Study notes: how a small helical binder meets a thioesterase-like protein

How does a small protein hold a surface that is greasy in one place and polar in the next? The target here is a thioesterase-like protein from Rhodospirillales, and the site poses that problem. A loop rich in proline and alanine, with an exposed tryptophan, offers flat, oily surface. Beside it, strands present glutamine, arginine and phenylalanine, and a helix adds histidine, alanine and leucine. A binder must cover the oily parts without burying polar groups that are left without partners. The answers below come from computation: the structures and the binding outcomes are all modelled, and none has been measured at the bench.

Target sequence: MAESDPTRASSALAAPWPAPAQAVRPEWIDANGHMNVAYYVLVFDHATDAFLDLLDVGERYRTMEGKAFFVTEAHVTYERELREGDQLQVFTQILGFDGSRLVLFHQMRCARLGGPAAATNEVLCLNVDLETRRAVPLAAAARERLHATAAAHAQLPRPARAGRAISLATRRPG

The binder is a 64-residue helical minibinder. Each round tries one replacement on the best design so far, which at first is the starting design.

Starting binder sequence: DEEIVEKFVEQLKELKEAWPEYGKMSEEDLYLYALNTLKMEYKGYSREELKKIARRAVEEFLSQ

Round 1. Position 40 is on the binder's helix 3. Does M40E reduce the binder's affinity for the target?
Prediction: Yes, it reduces it. In the starting design, M40 rests against the target's P20. With E40, the model no longer settles on a reliable placement, so no new contacts can be read. A likely reason is that a charged carboxylate is a poor match for a nonpolar proline. M40 stays.

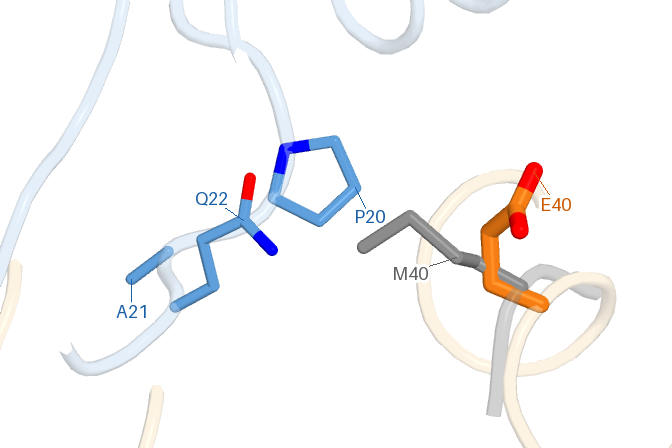
M40E, with the old side chain in gray, the new one in orange and the target's P20, A21 and Q22 in blue. Each close-up shows one of several predicted models, with close polar atoms joined by dashes; the description keeps to bonds found in a majority of the models.

Round 2. I only have budget for variants that improve binding. Does N36P, also on helix 3, qualify?
Prediction: It doesn't; binding goes down. N36 makes only marginal contact with the target's P20, A50 and L54, so little direct contact is at stake. Proline, however, tends to disrupt a helix when placed within one, and that probably matters more here. The variant's pose is uncertain, and N36 stays.

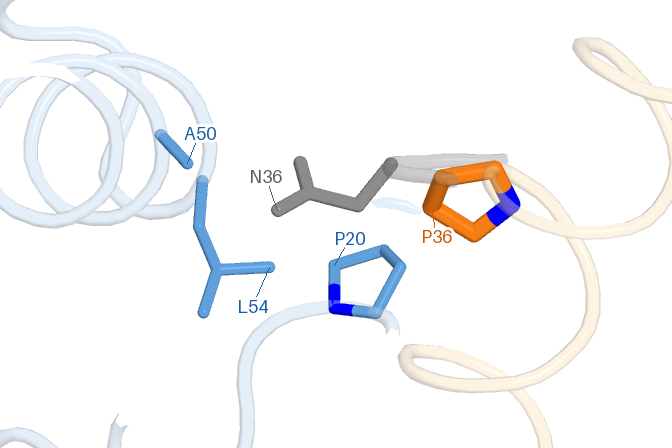
N36P, shown with the target's P20, A50 and L54.

Round 3. True or false: relative to the best design so far, Y31R on helix 3 would favor binding to the target.
Prediction: False; binding would be unaffected. Neither Y31 nor R31 keeps a lasting contact with the target. Swapping an aromatic ring for a positive charge is a drastic change, but here it seems to happen away from the working interface. The design keeps Y31.

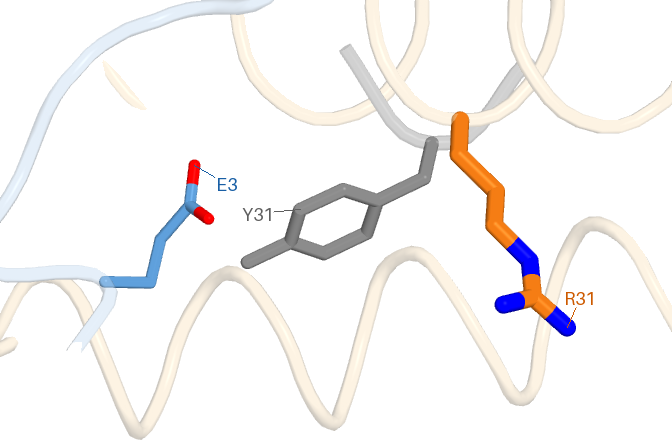
Y31R, shown with the target's E3.

Round 4. Position 21 is on helix 2. Is this binder improved by E21G?
Prediction: It appears not; binding worsens. E21 forms a salt bridge with the target's R109. Glycine has no side chain, so it cannot replace that charge pairing, which is the simplest explanation for the loss. The model is also unsure how the glycine variant would dock. E21 remains in place.

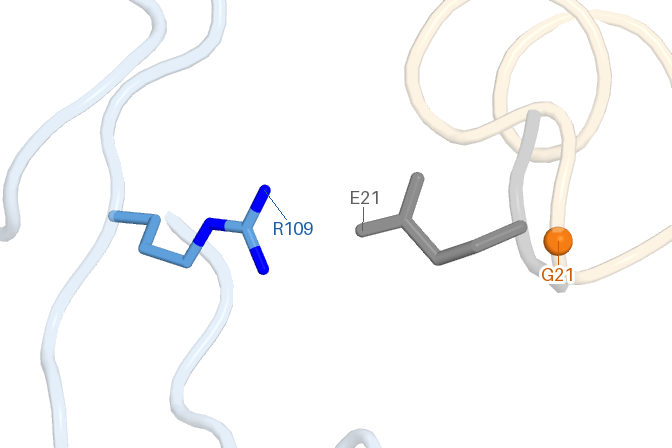
E21G laid onto the earlier design's pose, shown with the target's R109.

Round 5. If the binder carried S26M, in the loop before helix 3, would its binding to the target get stronger?
Prediction: No, binding would stay about the same. S26 has no stable contact with the target, and the larger, oilier M26 doesn't find one either. Extra hydrophobic bulk helps only if it reaches a surface to cover. S26 is kept.

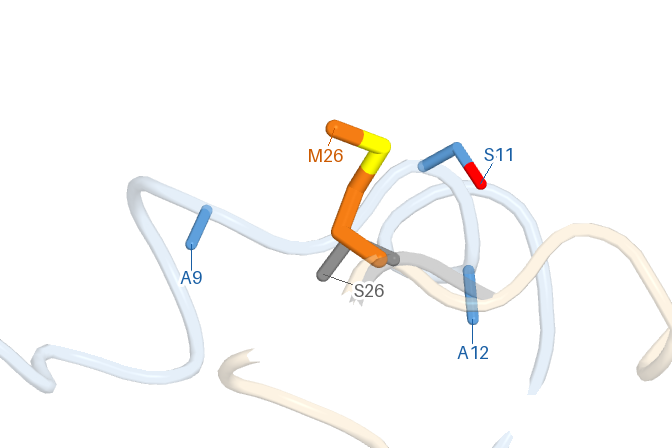
S26M, shown with the target's A9, S11 and A12.

Round 6. Does Y33K, on helix 3, reduce the binder's affinity for the target?
Prediction: Yes, and by a large margin. Y33 does two jobs: it lies against the target's W17 and P18, and it hydrogen-bonds to Q89. Lysine is flexible and charged and has no aromatic ring, so it probably cannot do both. No trustworthy pose emerges for K33, and the best design so far keeps its tyrosine.

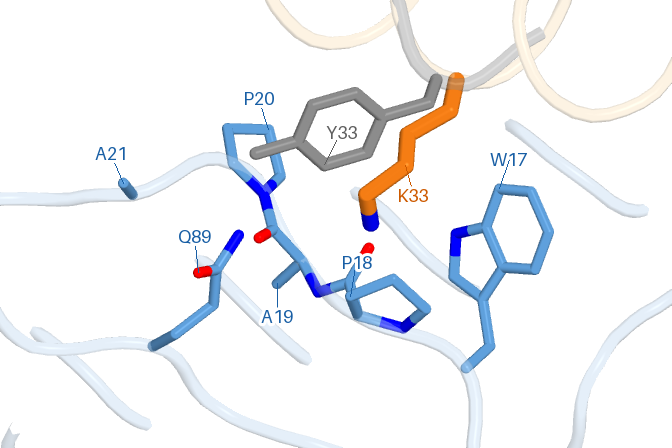
Y33K laid onto the earlier design's pose, shown with the target's W17, P18, A19, P20, A21 and Q89.

Round 7. My budget still covers only variants that strengthen binding. Does D29R, on helix 3, qualify?
Prediction: It doesn't; binding goes down sharply. D29 touches the target's W17. The replacement turns a negative side chain into a longer, positive one, and the model can't place the result with confidence. The charge reversal may be to blame, though the one recorded contact doesn't show why the cost is so high. D29 stays.

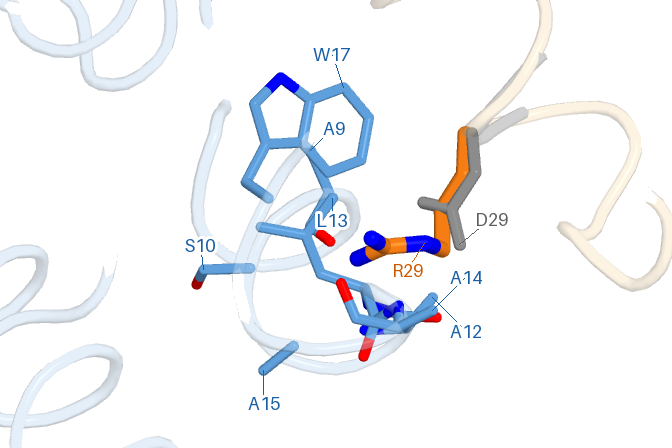
D29R laid onto the earlier design's pose, shown with the target's A9, S10, A12, L13, A14, A15 and W17.

Round 8. Back to position 40. True or false: relative to the best design so far, M40F would favor binding to the target.
Prediction: True. M40 touches only the target's P20, while F40 keeps that contact and also reaches Q22 and H46. A broad aromatic ring plausibly covers more of this patch than methionine does. The replacement is carried forward, so the best design so far now has F40.

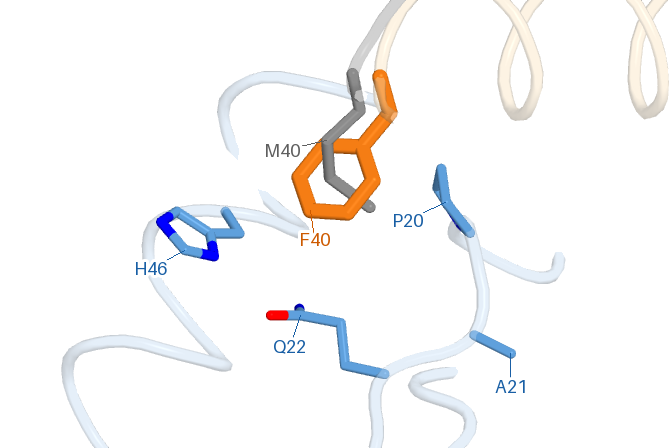
M40F, shown with the target's P20, A21, Q22 and H46.

Round 9. Is this binder improved by Y22F, on helix 2?
Prediction: It appears so. The two residues differ by a single hydroxyl group. Y22 lies against the target's A15, P16 and F91; F22 keeps F91 and shifts onto P18 and Q89. Nearby, E21 gains contacts with P16 and F91, while N36 loses a hydrogen bond to the backbone of A50. The ring without its hydroxyl may simply suit this mostly nonpolar patch better. F22 joins F40 in the best design so far.

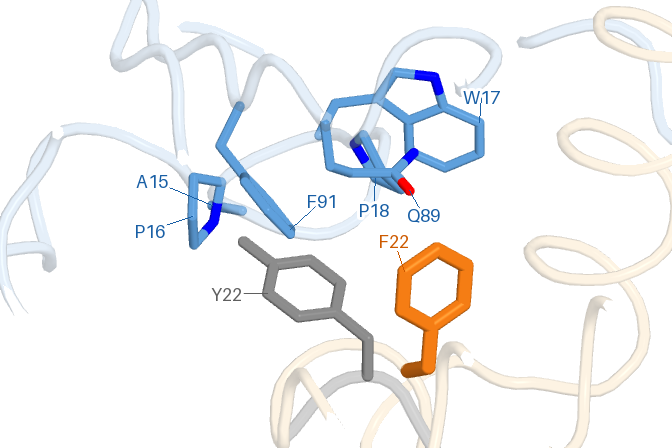
Y22F, shown with the target's A15, P16, W17, P18, Q89 and F91.

Round 10. Suppose the binder carried E21R. Would its binding to the target get stronger?
Prediction: No, it would weaken greatly instead. E21 touches the target's P16 and F91 and pairs its negative charge with R109. Arginine at this position would set positive against positive, so repulsion is the likely problem. The model offers no dependable pose for R21. E21 stays.

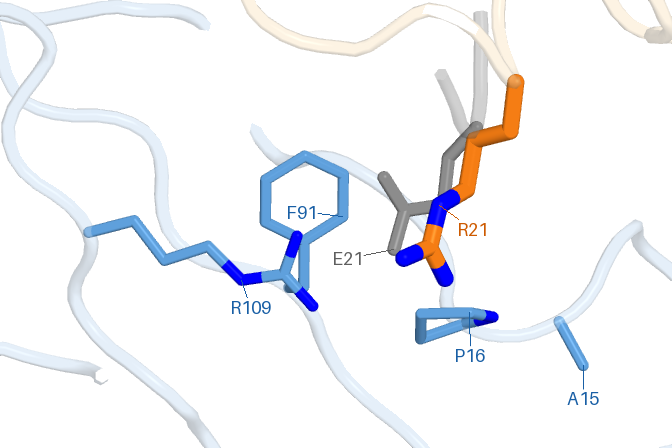
E21R laid onto the earlier design's pose, shown with the target's A15, P16, F91 and R109.

Round 11. Does D29M reduce the binder's affinity for the target?
Prediction: Yes, heavily. Surprisingly, M29 still touches the target's W17, just as D29 does. Elsewhere, E21 loses its contact with P16, and N36 trades L54 for A50. These small shifts don't account for so large a drop. What can be said is that the negative charge is gone, as it is in D29R. D29 is retained.

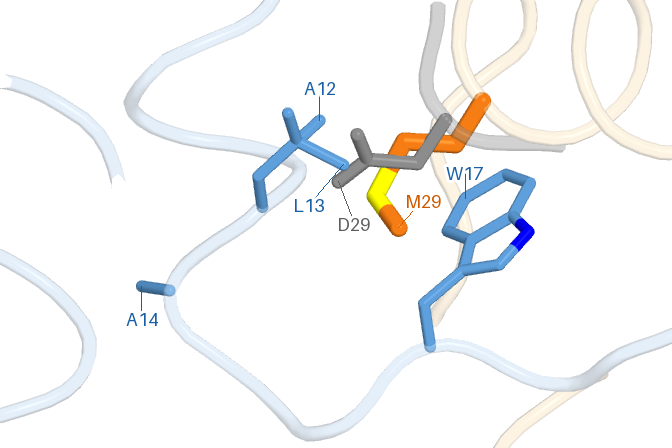
D29M, shown with the target's A12, L13, A14 and W17.

Round 12. With money only for better binders, should I pay for D29I?
Prediction: No, it doesn't qualify; binding goes down by a large step. D29 touches W17 of the target, and the isoleucine variant has no pose clear enough to compare. Arginine, methionine and isoleucine differ in size, shape and polarity, but all three remove the acid. That hints that the acid itself matters, although the contacts show no charged partner for it. D29 stays.

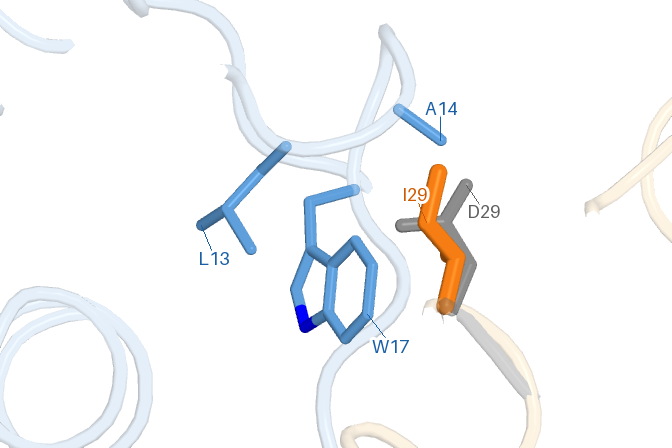
D29I laid onto the earlier design's pose, shown with the target's L13, A14 and W17.

Round 13. True or false: relative to the best design so far, N36L would favor binding to the target.
Prediction: False; it would disfavor binding. Both N36 and L36 touch the target's L54, so the contacts alone don't explain the result. One possibility is that the polar amide, which leucine lacks, is useful at this edge of the site. N36 is kept.

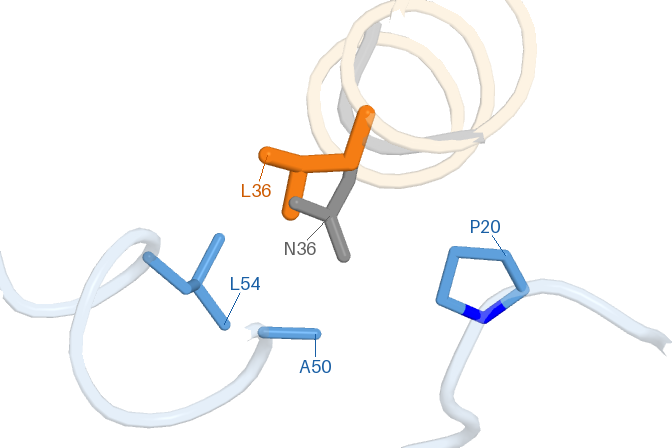
N36L, shown with the target's P20, A50 and L54.

Round 14. Position 15 is on helix 1. Is this binder improved by L15Q?
Prediction: It appears so. L15 makes only faint contact with the target's Q89, whereas Q15 hydrogen-bonds to it. Polar meeting polar is a sensible reason for the gain. N36 also changes, giving up L54 and regaining its hydrogen bond to the backbone of A50, which may contribute. Q15 joins F22 and F40 in the best design so far.

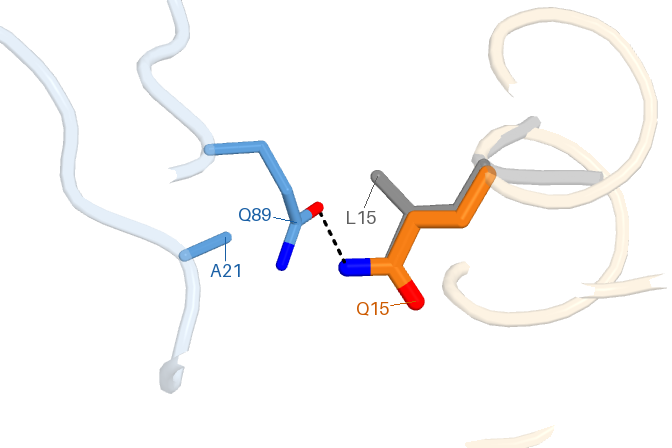
L15Q, shown with the target's A21 and Q89.

Round 15. If the binder carried W19K, in the loop between helices 1 and 2, would its binding to the target get stronger?
Prediction: No, it would weaken severely instead. W19 spreads across the target's Q89, F91, R109, C110 and A111. Lysine gives up that wide aromatic surface and brings a positive charge close to R109, a poor exchange on both counts. Its pose can't be relied on, and W19 stays.

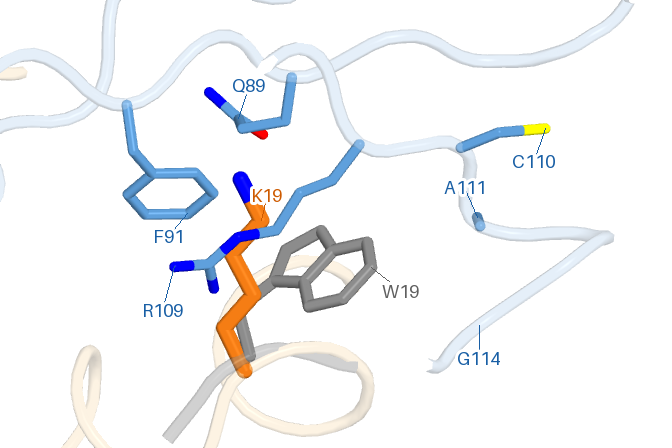
W19K laid onto the earlier design's pose, shown with the target's Q89, F91, R109, C110, A111 and G114.

Round 16. Does F40H reduce the binder's affinity for the target?
Prediction: Yes, it reduces it. F40 covers the target's P20, Q22 and H46, while H40 holds no lasting contact with any of them. Histidine is also aromatic, but it is smaller and more polar, which probably makes it less suited to resting on this patch. F40 stays.

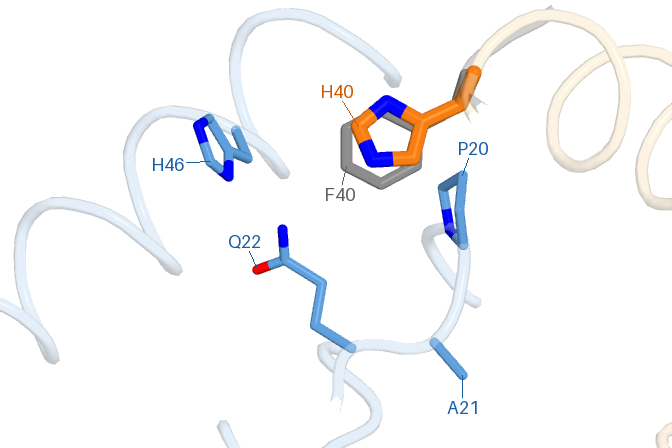
F40H, shown with the target's P20, A21, Q22 and H46.

Round 17. Only improvements get funded. Does W19Y qualify?
Prediction: It doesn't; binding is flat. Y19 keeps the contacts with the target's Q89, F91 and R109. It loses the one with C110 and exchanges packing on A111 for a hydrogen bond to that residue's backbone. Elsewhere, L32 loses L54. The gains and losses seem to cancel, and the design keeps W19.

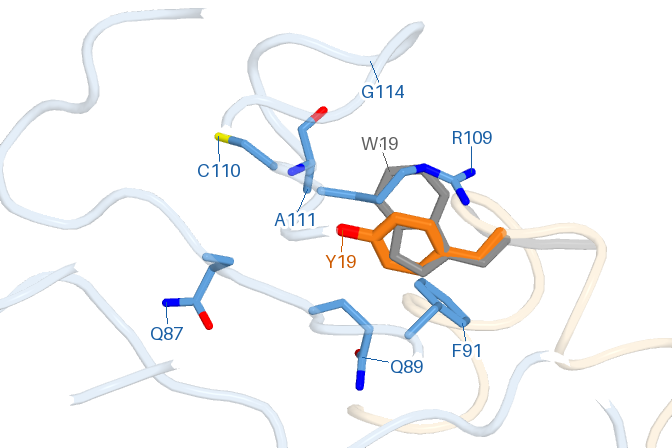
W19Y, shown with the target's Q87, Q89, F91, R109, C110, A111 and G114.

Round 18. True or false: relative to the best design so far, M25N, in the loop before helix 3, would favor binding to the target.
Prediction: False; it would strongly disfavor binding. M25 lies on the target's W17 and P18. Asparagine is shorter and polar, so it likely covers these oily residues poorly, and the model finds no convincing pose for it. M25 stays.

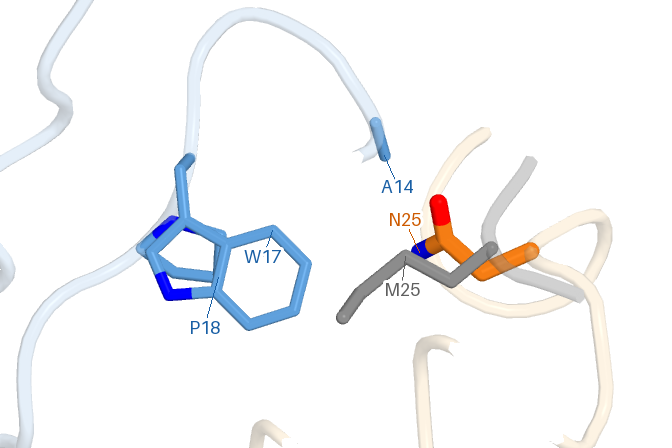
M25N laid onto the earlier design's pose, shown with the target's A14, W17 and P18.

Round 19. Is this binder improved by R55K, on helix 4?
Prediction: It appears not; nothing changes. Neither R55 nor K55 has a settled contact with the target, and both carry a positive charge. L32 and L35 pick up contacts with T7 of the target, but with no visible benefit. R55 stays.

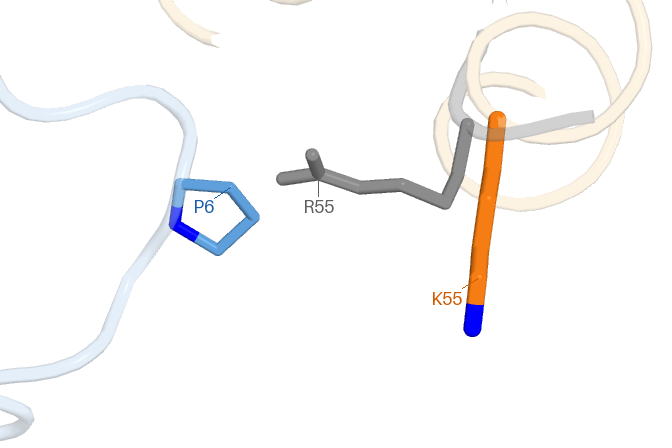
R55K, shown with the target's P6.

The overall best is therefore the starting design with M40F, Y22F and L15Q, and it is predicted to bind far better than the start.

Final binder sequence: DEEIVEKFVEQLKEQKEAWPEFGKMSEEDLYLYALNTLKFEYKGYSREELKKIARRAVEEFLSQ

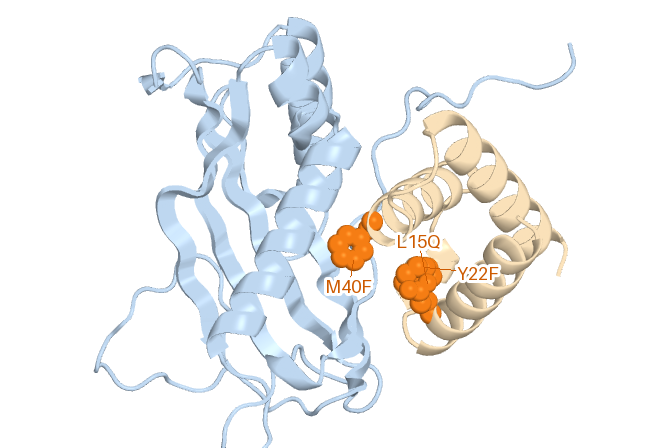
The whole final complex, with the target in pale blue, the binder in pale orange and the side chains that differ from the start as orange spheres.

What does this target want from a binder? The predictions favor nonpolar and aromatic side chains over its proline and tryptophan surface. At position 40, phenylalanine ranks above methionine, while glutamate and histidine each lose ground when tried. At 22, phenylalanine is preferred to tyrosine. M25 covers W17 and P18, and asparagine is a poor substitute. Position 19 wants a broad aromatic: tryptophan and tyrosine rank about equally, but lysine fails.

Polar groups pay off where they meet a partner. Y33 combines ring contacts with a hydrogen bond to Q89, and lysine does not stand in for it. Q15 also bonds to Q89, though the return of N36's bond in the same round leaves the credit uncertain. At 21, the predictions favor a negative charge facing R109; avoid removing it, and above all avoid reversing it.

Two positions call for caution without a full explanation. Keep the acid at 29, since all three replacements there do badly. Keep asparagine at 36, where proline and leucine both lose. L32 and T37 also touch the target in the final model, but no replacement tests them. Positions 26, 31 and 55 appear tolerant of the single changes tried, so they are unlikely places to look for stronger binding.